The target was the UPF0102 protein COZ34_00250, or possibly one domain of it, with the sequence: MLTPKQLRLNNFSLGSRGEREAKNHLLNLGYKILEINIRVNNSEIDLIALDTKFDEIVFIEVKTRNSRFFGNPSEAVTSKKLKSMNLVANNYLRLKGYNKDYRFDIIAIEYLKGDDRLENPQIQHFENISWP

The starting binder was a nanobody (VHH), numbered sequentially along its chain: QVQLVETGGGLVQAGGSLRLSCVASGGTSGIINMGWFRQAPGKERDFVAGINLDPESTYYQDSVKGRFTISRDNAKNTVYLQMNSLKPEDTAVYYCKALLRPPDPRRILYTVWGRGTLVTVSS

All structures and effects on binding came from computational prediction and were plausible estimates rather than measurements.

Owing to Asn52Phe, in the binder's CDR2, the first candidate formed a complex predicted to be far weaker than that of the starting design, which served as the baseline. Asn52 had made a hydrogen bond to the backbone of target Leu29, at the end of a helix. A phenylalanine side chain cannot make that bond and needs more room, either of which may have mattered. The candidate could not be placed reliably on the target and was discarded.

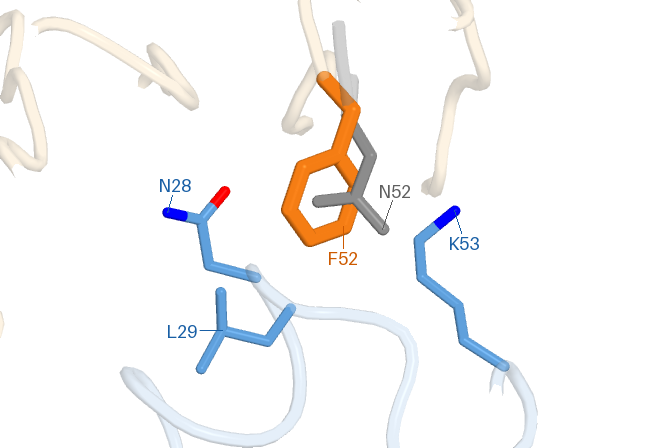
Asn52Phe is shown with the old side chain in gray, the new one in orange, and target Asn28, Leu29 and Lys53 in blue. Only one of the repeated predictions is pictured each time, with dashes for its possible hydrogen bonds; the text counts only contacts that most of the models share.

Tyr59Val, also in CDR2, yielded a binder expected to grip the target about as firmly as the baseline. The tyrosine had rested against target Leu29 and Gly30, whereas the shorter valine only grazed Leu27, Asn28 and Gly30. Elsewhere, binder Arg107 gained packing against target Glu127. Either the ring contributed little or that gain offset its loss. The baseline was kept.

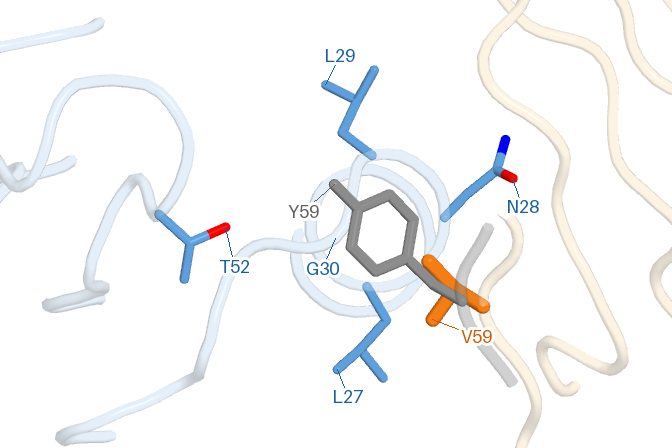
Tyr59Val is shown beside target Leu27, Asn28, Leu29 and Gly30.

Next, Asn33Val was examined in CDR1, and predicted binding was greatly diminished by it. Asn33 had hydrogen-bonded to both the side chain and the backbone of target Asn28 while lying against Leu29. No dependable binding arrangement emerged with valine. Its side chain offers no hydrogen bonds, which suggested that the polar pairing with the helix was important. Asn33 was retained.

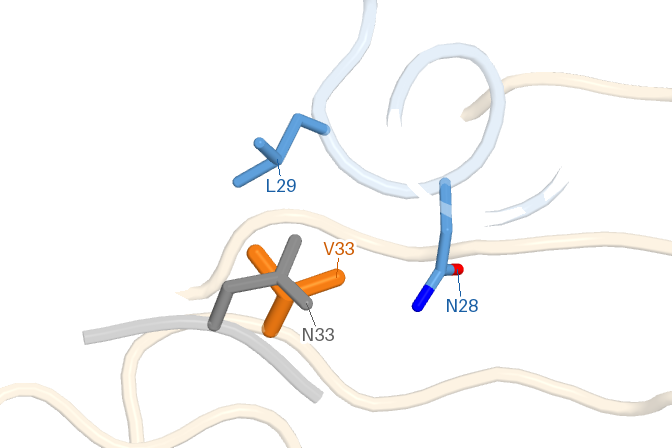
Asn33Val is shown with target Asn28 and Leu29.

As a result of Tyr110Ile, in CDR3, the modelled complex strengthened. Tyr110 had made only glancing contact with Ile123 and Gln124 on a target strand, and isoleucine brushed Ile123 alone, so the contacts did not explain the gain. The flanking binder residues, Leu109 and Thr111, paired with that strand through their backbones, and a β-branched residue between them may have favored the extended shape that such pairing requires. This candidate became the baseline.

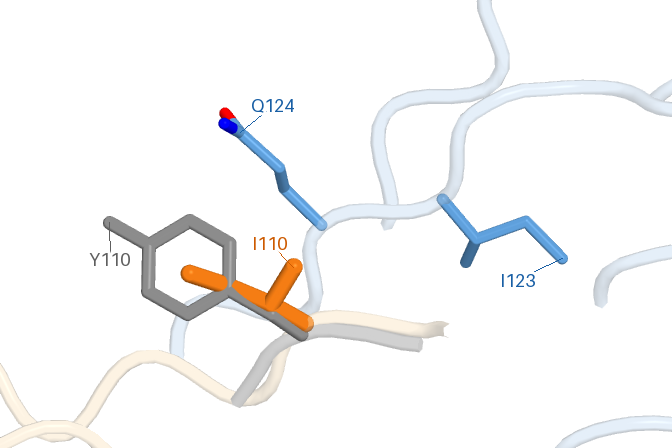
Tyr110Ile is shown with target Ile123 and Gln124.

Together, the CDR2 substitutions Asn52Pro and Tyr59Phe yielded a binder predicted to hold the target far less firmly than the new baseline. Phe59 preserved the packing against target Leu29 and Gly30, but Pro52 lost the hydrogen bond to the Leu29 backbone and made no lasting contact. Proline cannot donate a hydrogen bond and also constrains the loop. Position 52 was thus the likelier cause, consistent with Asn52Phe, although the two substitutions were not separated. Neither was kept.

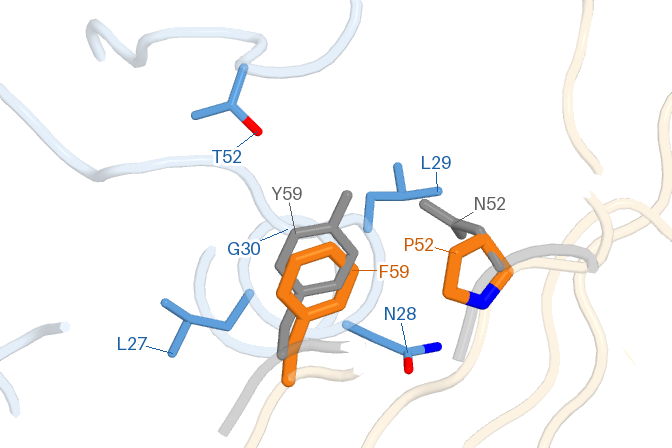
Asn52Pro and Tyr59Phe are shown with target Leu27 through Gly30 and Thr52.

Gly35Tyr was then examined in CDR1, and it sharply reduced computed binding. Gly35 had lain just within reach of target Asn28, and with tyrosine the binder's position on the target became uncertain. A large ring here probably crowded the space where binder Asn33, Phe37 and Phe47 met that asparagine. The glycine stayed.

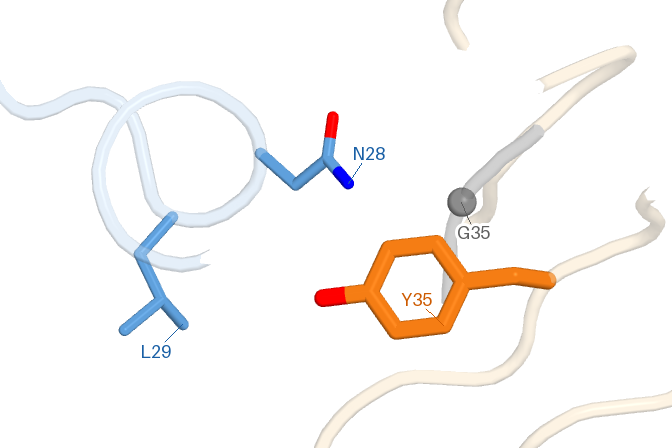
Gly35Tyr is shown beside target Asn28 and Leu29.

Owing to Leu109Ile, in CDR3, the complex was predicted to strengthen. Both residues formed a main-chain hydrogen bond with target His125 and packed against it, but isoleucine gave up the leucine's contact with Glu127. In the framework, binder Glu44 gained a contact with target Arg17. As at position 110, β-branching may have steadied the strand pairing, though the distant contact could also have contributed. The substitution joined Tyr110Ile in the baseline.

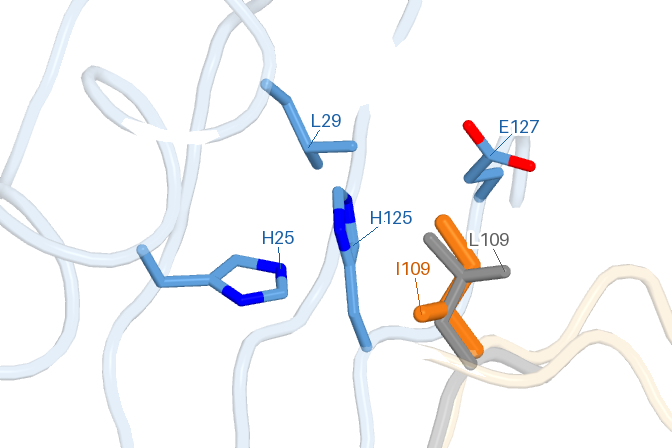
Leu109Ile is shown with target His25, Leu29, His125 and Glu127.

Gly50Asp, in CDR2, produced a binder whose expected grip was much looser than that of the baseline. Like Gly35, Gly50 had only skimmed target Asn28. No trustworthy pose was obtained with aspartate, plausibly because it brought both bulk and a poorly solvated charge into a close-fitting part of the interface. It was not carried forward.

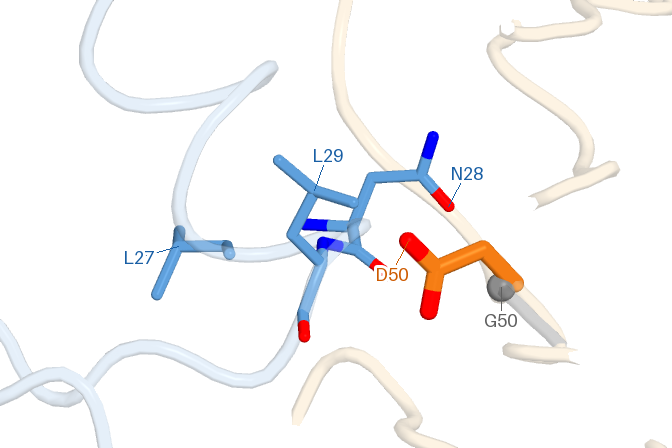
The Gly50Asp variant is laid onto the earlier design's pose, beside target Leu27, Asn28 and Leu29.

Tyr59Asn in CDR2 and Thr111Asp in CDR3 were examined together, and predicted binding was enhanced. Asn59 kept the contact with target Gly30 and exchanged packing against Leu29 for a hydrogen bond to the Asn28 backbone. An amide suits such a site, because the end of a helix exposes backbone carbonyls. Asp111 still lay against target Ile123 and hydrogen-bonded to its backbone, and it added contact with Gln122, but the threonine's main-chain pairing with Ile123 was lost. So was the packing of binder Trp113 against target Asn120. Neither substitution could be credited alone, and both entered the baseline.

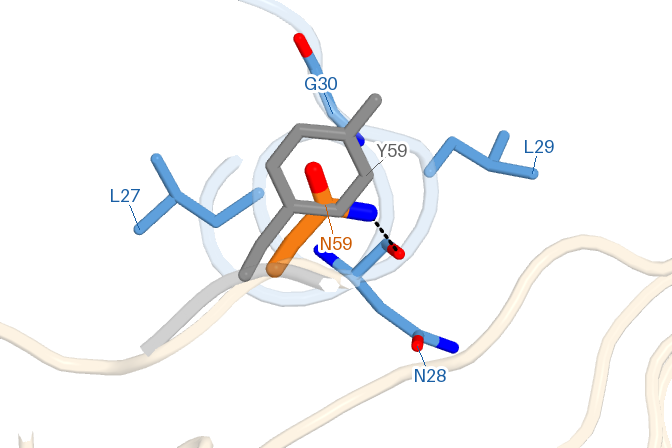
Tyr59Asn is shown with target Leu27, Asn28, Leu29 and Gly30.

With Gly30Ser in the binder's CDR1 and Pro105Ser in its CDR3, the modelled complex remained about as stable as before. Neither position engaged the target consistently, before or after substitution, so the new hydroxyl groups presumably faced solvent. The baseline was unchanged.

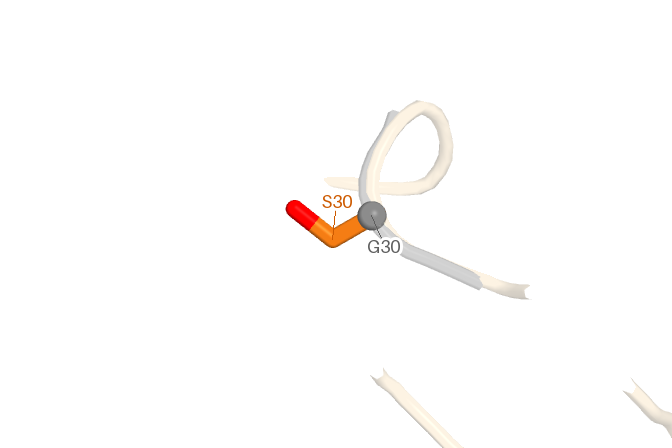
The binder's Gly30Ser is shown, with no target residue close enough to be drawn.

Arg106Lys, in CDR3, yielded a binder predicted to hold the target about as tightly as the baseline. Arginine had made marginal contact with target Phe126 and Glu127, while lysine kept the positive charge but had no persistent partner. Those light contacts appeared to be worth little, and Arg106 remained.

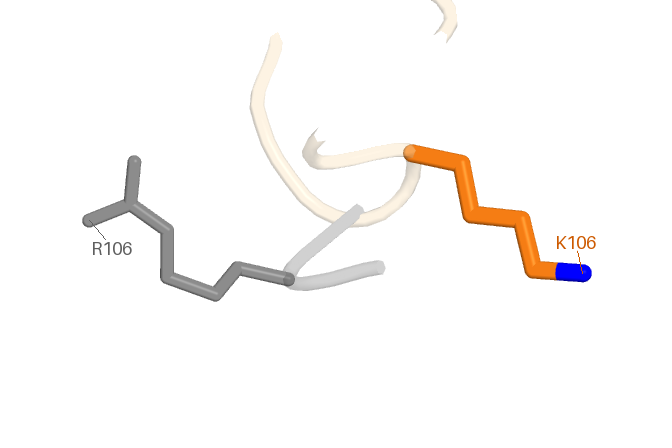
Arg106Lys is shown with the old binder laid onto the new pose and no target residue near enough to be drawn.

The binder's Gly30Ser was next examined alone, and computed binding was essentially unaffected. Again, neither glycine nor serine held any regular contact with the target. This made it unlikely that the earlier pairing with Pro105Ser had concealed two opposing effects. The substitution was not adopted.

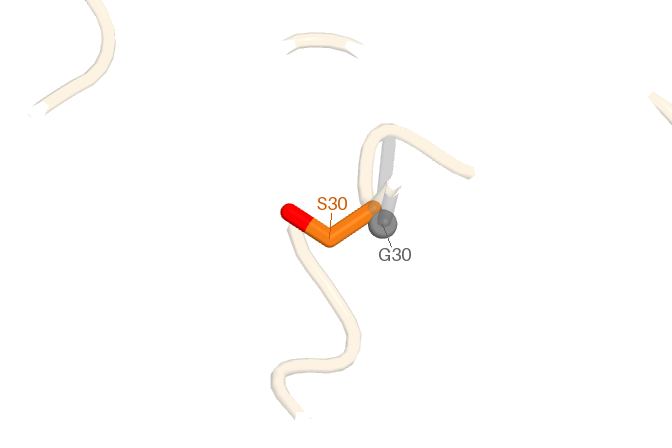
Gly30Ser is shown on the binder, with no target residue in drawing range.

After Pro103Ser, in CDR3, the predicted strength of the complex stayed much the same. Neither residue made sustained contact with the target, and the rigidity of proline was apparently not needed at this point in the loop. The baseline stood.

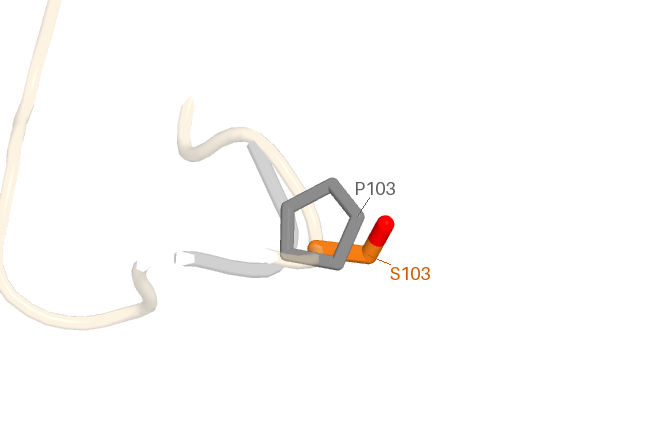
Pro103Ser is shown, with no target residue near enough to appear.

The CDR2 pair Gly50Leu and Asn59Gln gave a binder expected to grip less firmly than the baseline. Leu50 packed against target Asn28, and Gln59 kept the hydrogen bond to that residue's backbone but lost contact with Gly30. Meanwhile, binder Asn33 lost its bond to the Asn28 side chain and its packing against Leu29, and binder Phe37 no longer rested on Asn28. Leucine may have made its contact by displacing better ones, in keeping with the tight space inferred from Gly50Asp, although a cost from Gln59 could not be excluded. Both were set aside.

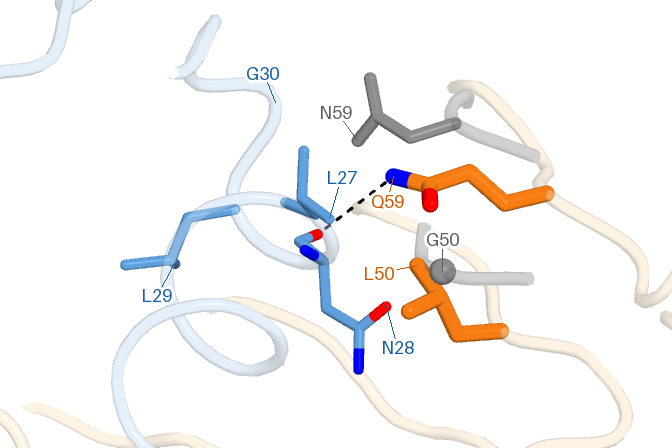
Gly50Leu and Asn59Gln are shown with target Leu27, Asn28, Leu29 and Gly30.

When Asp54Thr was examined in CDR2, predicted binding was little affected. Aspartate had scarcely reached Lys53 in a target loop, whereas threonine hydrogen-bonded to it through its own backbone. Elsewhere, the salt bridge between binder Glu44 and target Arg17 disappeared. The gain and loss may have cancelled, or both may have been minor, and Asp54 was retained.

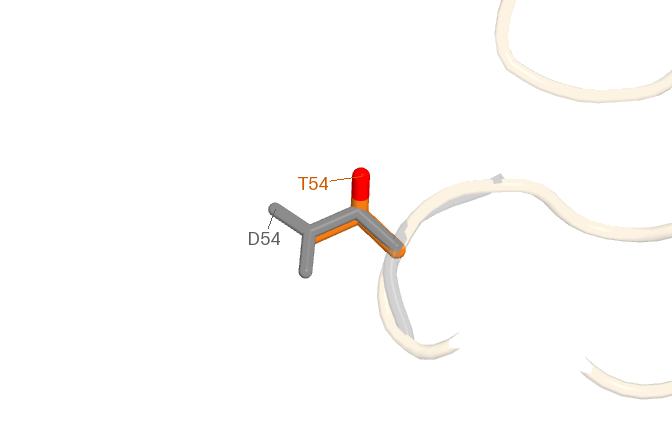
Asp54Thr is shown without any target residue drawn.

The best design overall therefore carried Tyr59Asn, Leu109Ile, Tyr110Ile and Thr111Asp. It was predicted to bind far better than the starting nanobody, through a confidently modelled interface.

Its sequence was: QVQLVETGGGLVQAGGSLRLSCVASGGTSGIINMGWFRQAPGKERDFVAGINLDPESTNYQDSVKGRFTISRDNAKNTVYLQMNSLKPEDTAVYYCKALLRPPDPRRIIIDVWGRGTLVTVSS

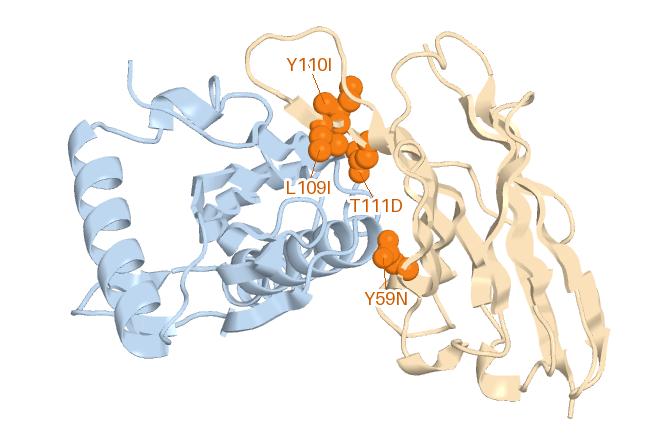
The whole final complex is shown with the target in pale blue, the binder in pale orange, and the side chains that differ from the start as orange spheres.

Taken together, the predictions favored a binder that fitted closely around the helix end at target Asn28 and Leu29. Small amides suited binder positions 33 and 52, where they supplied hydrogen bonds, while Phe37, Phe47 and Leu99, which were never varied, provided packing against the helix. Position 59 was more tolerant, with asparagine favored in combination with Asp111. Along the target strand from Gln122 to Glu127, the predictions favored backbone pairing with CDR3 and β-branched isoleucine at positions 109 and 110. Complementary charges, also left untested, completed the interface: binder Glu44 and Asp46 met target Arg20, Glu44 also reached Arg17, and binder Arg101 and Arg107 met target Glu127.

The substitutions to avoid, according to the predictions, were nonpolar replacements for Asn33 or Asn52 and bulky or charged side chains in place of Gly35 or Gly50, beside target Asn28. Those tried at the peripheral binder positions 30, 54, 103, 105 and 106 offered no expected advantage.